# Shaping a minibinder against a phage tail protein

A tryptophan on a β-strand was the most distinctive residue of this site on a phage tail protein from Acetobacteraceae. It offered a binder both a broad aromatic ring and backbone groups available for hydrogen bonding.

Target sequence: MPNNLYYVIVKAGQDPNKTREIIGWNRIDVPEDVEAILMPSMDDDHWPPMQQDYTPKALEDGKIVSYEPPPYVTPLPMQAQNALQTVQQKATMVAAMGETFGPNMRNYVQILQSIANGSDTTQTHLPTPPENPKQ

Starting minibinder, 84 residues: SAREEALEKAKMYVLYAKAAAKAYPAGRAEKVMRQPLEQIAELLPYLTKEDREEIKKELKKIFRLFGDLLEKLDEIFEEFEKNQ

Backbone model:
């Protein structure tokens, strides 16, 4: 298809003569407010998103290269959602034993839900899970 | 109600995708954001047309730098509308 163009979108404010973080991938439409670089001679077989290569990449000397990003922290709502999945597994096990969560665990779940759904934005870390889910 | 529960879950998944897009490097953000999109797809039958349009609009903003996710978003919503 003559309109199959491959654009990498690079992070603003980085030196174009050095490694620039790739922050987006597009073959169809590129927003007008970003710095997009056309990758000539690219095809689906070598395009990381089409190959399900989700590892971090950068643009260096006109080439897509592997990139080690700075450390990052999982956002607190995502941490809460992941913790709720763990709680759900525990709930299934406790119920299989003919038991139920106690008040400490129910309070923990309520706090996690408020963080996960964005109702509580005041926390800097998750509450500690109760050691005994039946208490 | 079923609609209110589905909308609350869908909004939670939109927030999850928004947080991932903001916090993670692009490759990881794209991988992580596929899950909430798939979860929202399962909620579509319980939502009103107005709910679905608002959620699609929010996800388009979140996915603006990720062409493959934008295509998948359109596919999911168009396939649902076609099968109504």
């Amino acid at each position: 298809m003559p309109n199959n163009l491959y654009y990498v979108i690079v992070k603003a404010g980085q030196d174009p003569n050095k490694t620039r973080e790739i922050i987006g991938w597009n073959r169809i439409d590129v927003p007008e407010d970003v710095e997009a670089i056309l990758m000539p001679s690219m095809d689906d077989d070598h395009w990381p998103p089409m190959q399900q290569d989700y590892t971090p990449k950068a643009l260096e000397d006109g080439k897509i290269v592997s990139y080690e990003p700075p450390p990052y922290v999982t956002p607190l709502p995502m941490q809460a959602q992941n913790a709720l999945q763990t709680v759900q597994q525990k709930a299934t096990m406790v119920a299989a034993m003919g038991e139920t969560f106690g008040p400490n665990m129910r309070n923990y779940v309520q706090i996690l839900q408020s963080i996960a759904n964005g109702s509580d934005t005041t926390q800097t870390h998750l509450p500690t899970p109760p050691e005994n889910p039946k208490q | 109600s079923a609609r209110e529960e589905a909308l609350e879950k869908a909004k939670m998944y939109v927030l999850y995708a928004k947080a991932a897009a903001k916090a993670y490097p692009a490759g990881r953000a794209e991988k992580v954001m596929r899950q909430p999109l798939e979860q929202i797809a399962e909620l579509l039958p319980y939502l009103t047309k107005e709910d679905r349009e608002e959620i699609k609009k929010e996800l388009k903003k979140i996915f603006r730098l990720f062409g493959d996710l934008l295509e998948k978003l359109d596919e999911i919503f168009e396939e649902f509308e076609k099968n109504q």

That tryptophan, target W25, paired with the backbone of binder L65 and G67. The binder's first helix and the following loop lay along target Y72, P75, M78 and Q81, while its second helix met target Y54.

Every structure and binding outcome here came from computation, not from experiment. Each candidate carried one or more swaps and was compared with the template, meaning the best design up to that point.

## 1. A23Q/F66M

A23Q/F66M was predicted to diminish binding sharply. Binder A23 had rested against target P75, and binder F66 had only grazed target I23, G24 and W25. The candidate could not be placed reliably, so there were no new contacts to show which swap did the damage.

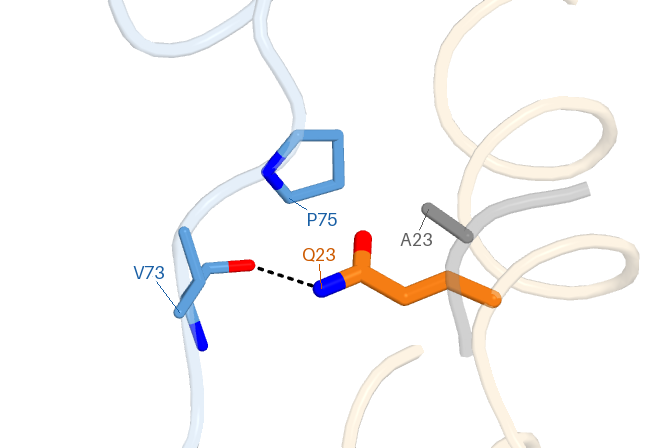
A23Q beside target V73 and P75, with the old side chain in gray, the new one in orange and target residues in blue. In every panel, a dashed line is a polar contact in that particular model; only those that persist from model to model count as bonds in the text.

## 2. K31N/G67A

With K31N/G67A, predicted affinity fell, and the binding mode became uncertain. Binder K31 had leaned on target Y54, while G67 had made a backbone hydrogen bond to target W25. Glycine allows close approaches and unusual backbone angles, so even an added methyl may have interfered, although the shorter side chain at 31 could also have mattered.

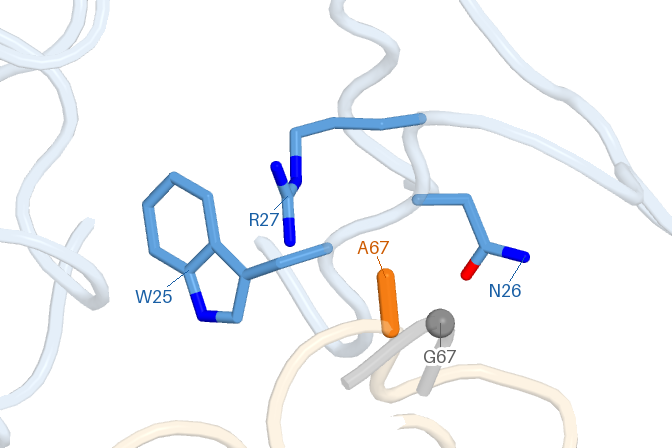
G67A beside target W25, N26 and R27.

## 3. L15G/R64T/F66L

L15G/R64T/F66L came out far behind in the prediction, with no dependable placement. Binder L15 had touched target N117, and R64 had lain against target P31 while forming a salt bridge with D33. Threonine cannot supply that charge, and glycine tends to destabilize helices. Either might have contributed, as might losing the ring at binder position 66.

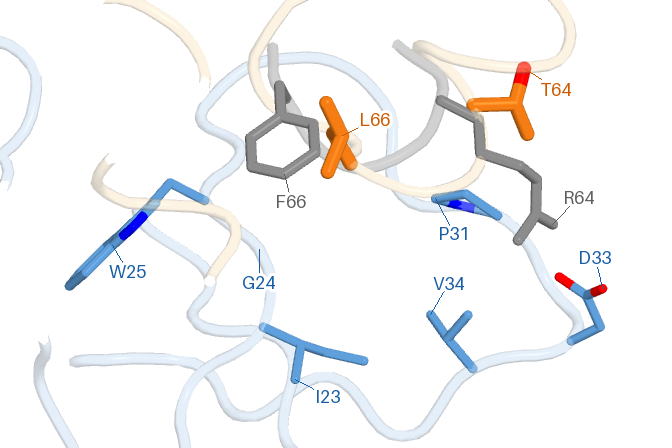
R64T/F66L laid onto the template's pose, near target W25, P31 and D33.

## 4. R28L/R34L

The modelled interaction got stronger with R28L/R34L, and this candidate became the template. Binder L28 kept the backbone hydrogen bond to target Y54 and the packing against Y72. L34 gave up arginine's hydrogen bond to target Y54 and merely brushed it.

Farther away, binder Y16 gained contact with target P77 and a hydrogen bond to the backbone of target A116, while binder L15, A19 and A20 lost some packing. Leucine may suit this aromatic surface better than charged arginine, but neither swap was tested alone.

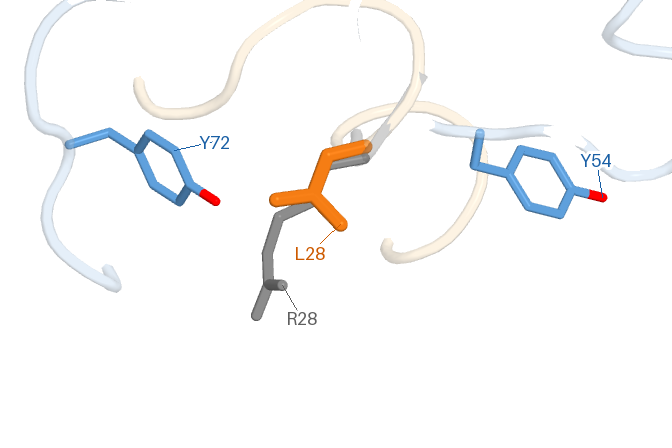
R28L beside target Y54 and Y72.

## 5. P25S/L28F/E30Q

P25S/L28F/E30Q weakened the modelled interaction. Binder P25 had nestled among target P56, P69 and Y72; serine packed only against P56, though it hydrogen-bonded to Y72. Binder F28 reproduced leucine's contacts, Q30 loosened from target Y54, and binder Y24 lost its hydrogen bond to target T74. The new polar contact perhaps failed to repay those losses.

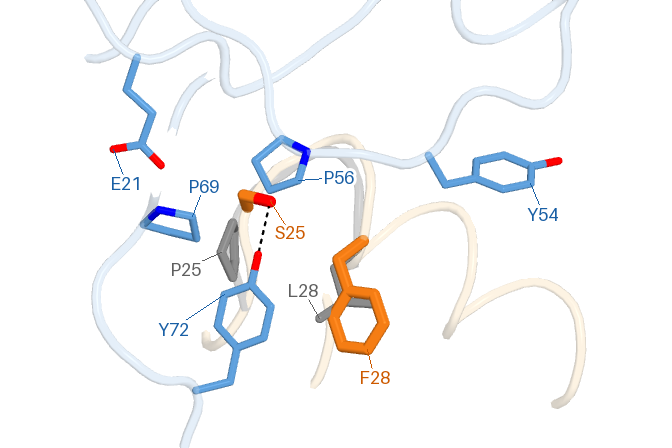
P25S/L28F among target Y54, P56, P69 and Y72.

## 6. A20G/L65V/F66L

After A20G/L65V/F66L, predicted affinity fell steeply, and no trustworthy complex emerged. Binder A20 had scarcely reached target P75, but L65 had covered target I9 and I23, and F66 in this template rested on target W25. Trimming both loop residues may have undermined the pairing with the target strand, while glycine may have loosened the first helix.

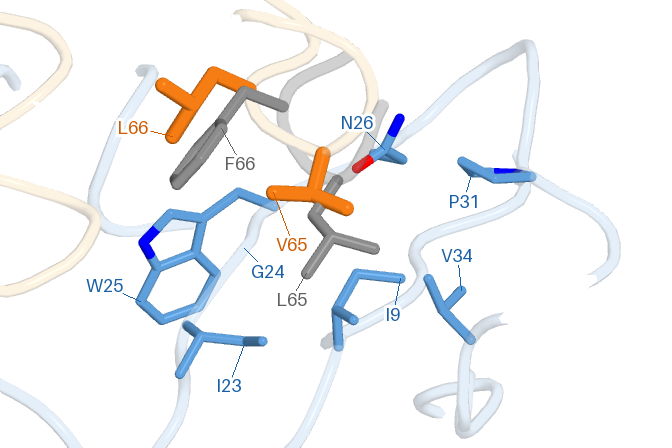
L65V/F66L near target I9, I23, G24 and W25.

## 7. A19L

A19L was predicted to boost binding and was carried into the template. Alanine had reached only target P75, whereas leucine spanned P75 and P77. Binder Y16 also gained a hydrogen bond to the backbone of target P77. As a lone swap, A19L earned the credit, probably because proline rings offer nonpolar surface that a longer aliphatic side chain can cover.

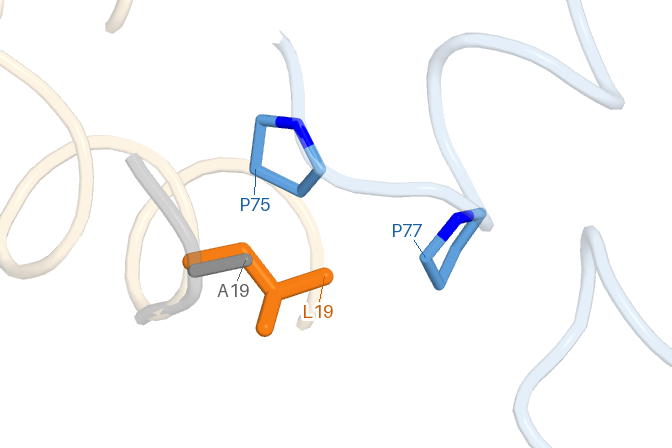
A19L beside target P75 and P77.

## 8. Y16D/A23V/G27W

Y16D/A23V/G27W left the modelled interaction much weaker. Binder Y16 had engaged target P77, M78, Q81 and A116, but aspartate held no lasting contact. Binder V23 added target M78, and W27 reached target T55, P56 and P69, while binder L19, Y24 and P25 each lost an existing interaction. Removing the tyrosine was a plausible cause, though the added bulk may also have displaced its neighbors.

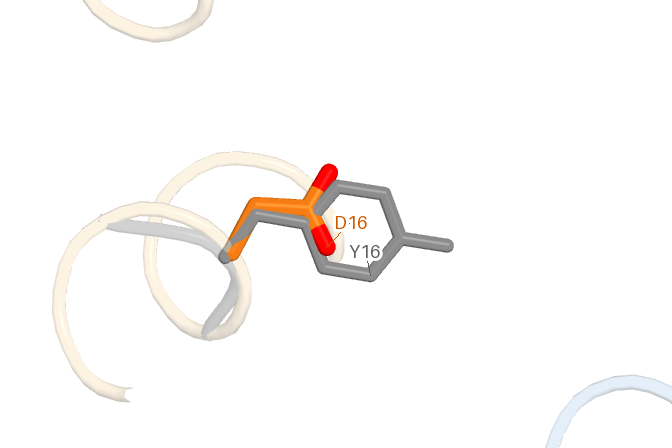
Y16D, with the old binder laid onto the new pose and no target residue near enough to draw.

## 9. A23S/Y24I/L65H

Predicted affinity held about level with A23S/Y24I/L65H, so the template stayed. Binder S23 still met target P75, and H65 preserved leucine's contacts with target I9, I23 and W25. Binder I24 retained target Y72 but lost T74 and P75. Binder Y16 lost its hydrogen bonds while M12 and L15 gained contacts along the same helix, so gains and losses may have cancelled.

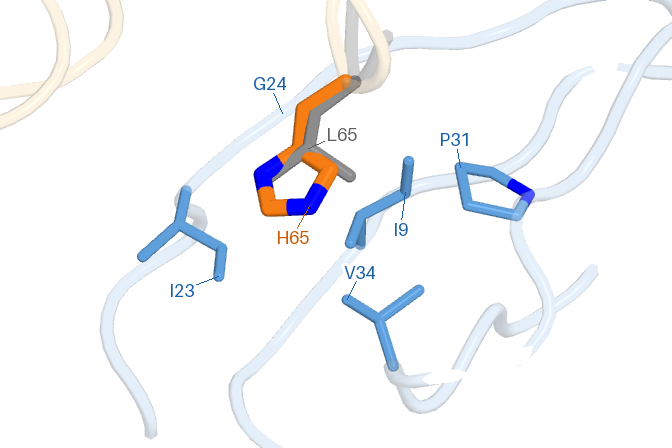
L65H near target I9, I23, G24, P31 and V34.

## 10. Y24F

Y24F made little difference to predicted binding and was not kept. Removing the hydroxyl cost the hydrogen bond to target T74, but the ring lay against target Y72, T74, P75 and M78. This suggested that the hydrogen bond was dispensable when aromatic packing remained.

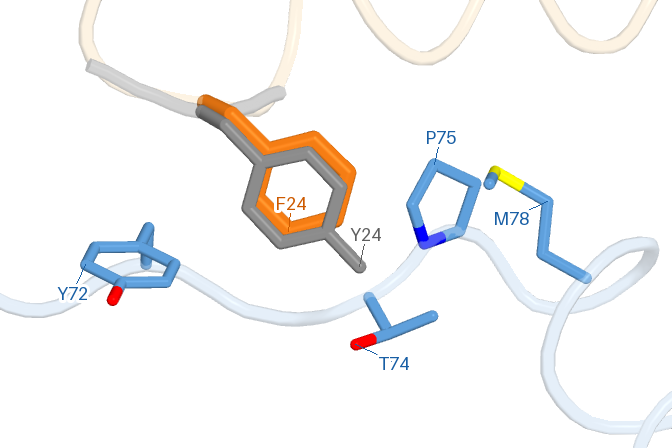
Y24F among target Y72, T74, P75 and M78.

## 11. E30A

E30A roughly tied with the template in the prediction and was set aside. Glutamate had lain against target Y54, whereas alanine touched target W25. Binder position 30 apparently needed neither a negative charge nor a long side chain.

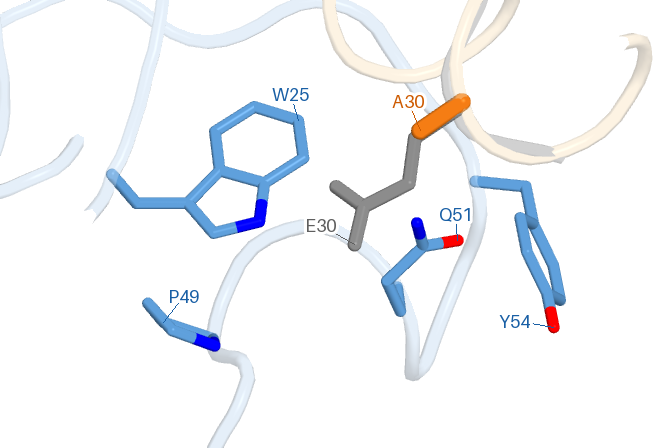
E30A near target W25, P49, Q51 and Y54.

## 12. Y24V/E30K

For Y24V/E30K, predicted affinity dropped a long way. Binder V24 kept only target Y72, losing P75 and the hydrogen bond to T74, and binder P25 came off target P56. K30 touched target W25 as well as Y54. Valine may have been too small to replace the ring, but isoleucine had shed the same contacts in candidate 9 without a net penalty, so the explanation was incomplete.

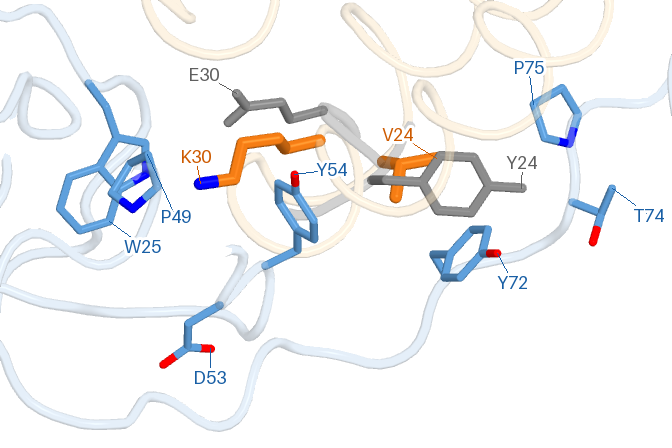
Y24V/E30K with target W25, Y54, Y72, T74 and P75.

## 13. E30K/L34Q

The modelled interaction was essentially unchanged by E30K/L34Q, and neither swap was retained. Binder K30 stayed against target Y54 and hydrogen-bonded to target Q51, while Q34, like leucine, only skimmed Y54. The extra hydrogen bonds brought no evident benefit. Lysine's acceptance here also pointed toward Y24V, or the pairing, as the trouble in candidate 12.

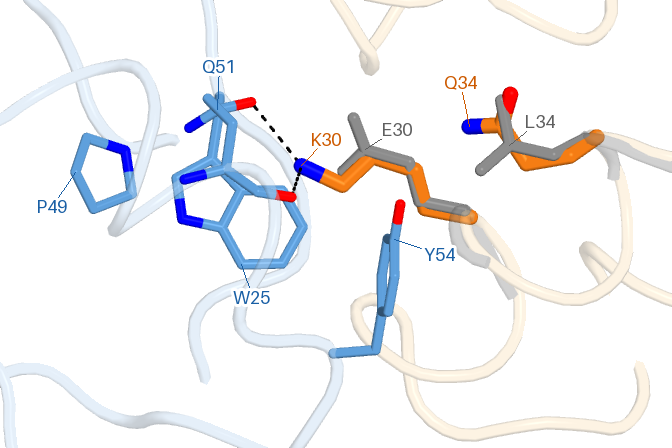
E30K/L34Q near target W25, P49, Q51 and Y54.

## 14. Y16V/Y24F/E30V

Y16V/Y24F/E30V came out behind in the prediction. Binder V16 reached only target M78, giving up tyrosine's wider packing and its hydrogen bonds to the target backbone. F24 packed as in candidate 10, and V30 stayed on target Y54. Since Y24F alone had been neutral and position 30 had seemed tolerant, Y16V was the likeliest cause.

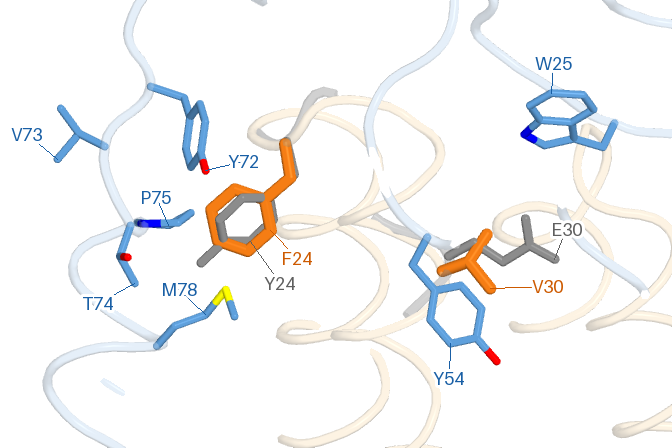
Y24F/E30V with target W25, Y54, Y72, P75 and M78.

## 15. L19Q/F66L/G67A

L19Q/F66L/G67A was predicted to diminish binding greatly, and the model found no convincing arrangement. Polar glutamine replaced the leucine covering target P75 and P77, while the other swaps altered binder residues that had held target W25. F66L and G67A had each appeared in losing candidates before, but never alone, so the blame could not be divided.

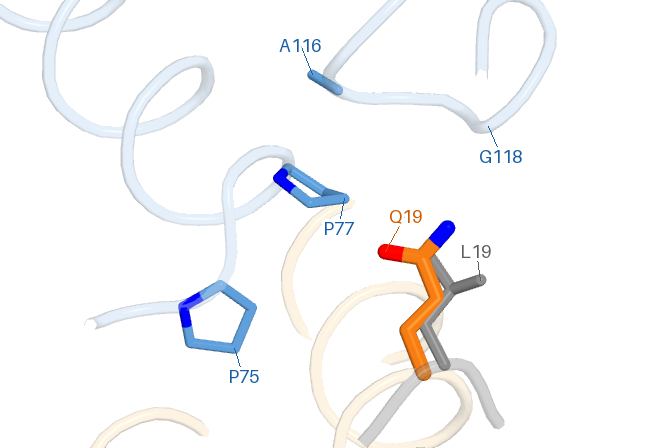
L19Q near target P75, P77, A116 and G118.

## 16. A23S/L28Y/E30A

Predicted affinity rose with A23S/L28Y/E30A, and all three swaps entered the template. Binder Y28 gave up the backbone hydrogen bond to target Y54 but spread across target T55, P56 and Y72. S23 kept target P75, and A30 touched both W25 and Y54 on the target. Binder D68 also gained packing and a hydrogen bond with target W25.

Aromatic rings often pack well against proline, which may have helped. E30A alone had been neutral, however, and the other swaps were never isolated, so the gain belonged to the combination.

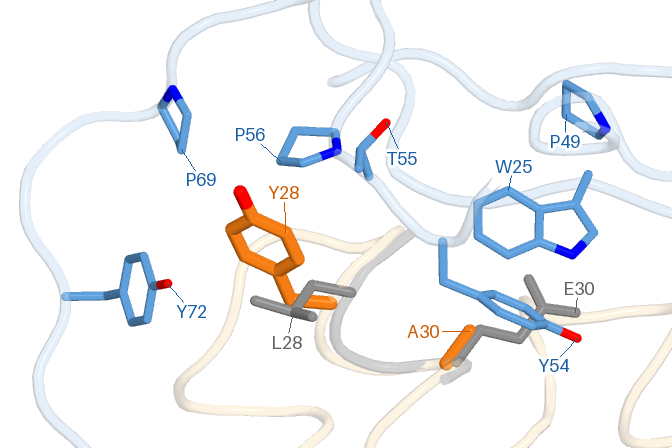
L28Y/E30A among target W25, Y54, T55, P56 and Y72.

## 17. D68Q

The modelled interaction got far weaker with D68Q, leaving no reliable pose. Binder D68 had hydrogen-bonded to target W25 and fitted against target W25, W47 and P48. Glutamine is longer and uncharged, so this lone swap suggested that aspartate's short reach, its charge or both were important.

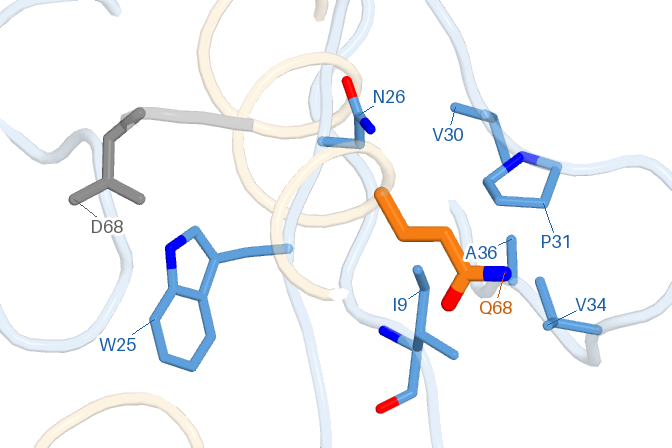
D68Q laid onto the template's pose, with target I9, W25, N26 and P31.

## 18. L15I/R64Y/D68E

L15I/R64Y/D68E trailed the template by a wide margin in the prediction. Binder I15 lost an already marginal contact. Y64 kept target P31 and made a backbone hydrogen bond to target R27, but forfeited the salt bridge to D33. Binder E68 left target W25, W47 and P48 for P49. Keeping the charge at 68 thus did not preserve its contacts, hinting that length mattered, though the missing salt bridge could also explain the fall.

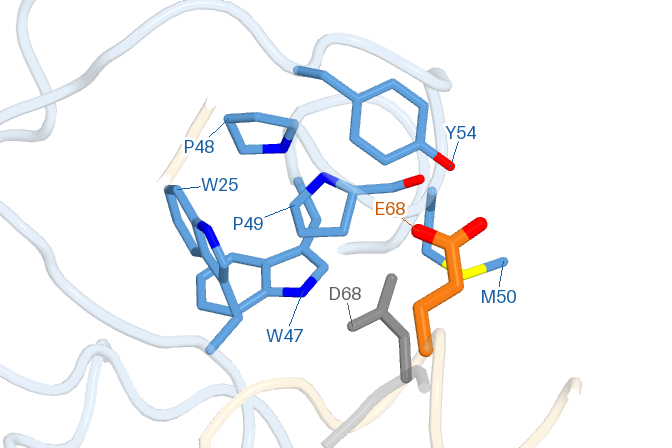
D68E near target W25, W47, P48 and P49.

## 19. L15Q/L19Y/L65Y

With L15Q/L19Y/L65Y, predicted affinity fell heavily, and the binder's position could not be resolved. Binder L15 had been peripheral, whereas L19 had covered target P75 and P77, and L65 had sat against target I9 and I23. Tyrosine may have been too large for either spot, even though the smaller histidine ring had been accommodated at 65.

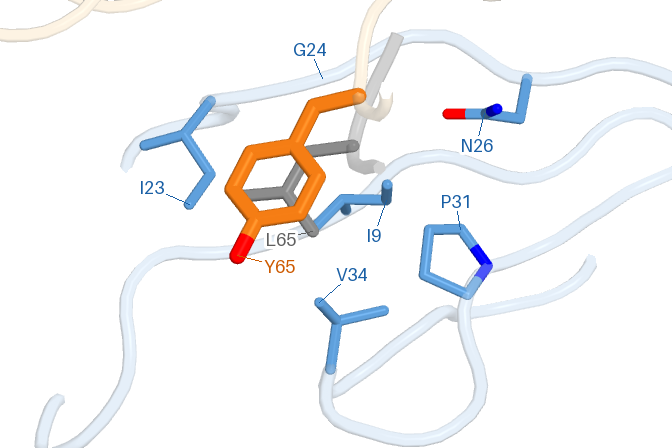
L65Y near target I9, I23, G24, P31 and V34.

## What this target wants from a binder

Candidate 16 was the best design overall, far ahead of the start in the prediction. It differed from the starting binder by A19L/A23S/R28Y/E30A/R34L.

Final sequence: SAREEALEKAKMYVLYAKLAAKSYPAGYAAKVMLQPLEQIAELLPYLTKEDREEIKKELKKIFRLFGDLLEKLDEIFEEFEKNQ

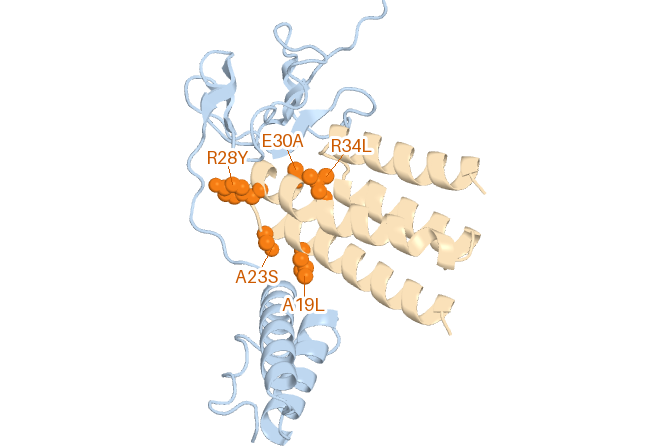
The final complex, with the target in pale blue, the binder in pale orange and side chains that differ from the start as orange spheres.

Along the target stretch from Y72 to Q81, the predictions favored rings and nonpolar packing. Binder position 16 did best as tyrosine, which both packed and hydrogen-bonded to the target backbone, and 19 as leucine spanning target P75 and P77. A small alanine or serine suited binder position 23, and either tyrosine or phenylalanine served at 24.

Around target Y54, P56 and Y72, the favored binder had proline at 25, tyrosine at 28 and leucine at 34, although these positions were only changed in combinations. Binder position 30 was permissive, accepting alanine or either charge.

At target W25, the predictions favored leaving binder positions 64 to 68 intact: arginine to pair with target D33, leucine against target I9 and I23, then phenylalanine, glycine and a short aspartate around the tryptophan. The clearest swap to avoid was D68Q. Combined swaps also argued against shrinking binder Y16, putting glutamine or tyrosine at 19, using valine at 24, and replacing F66 or G67.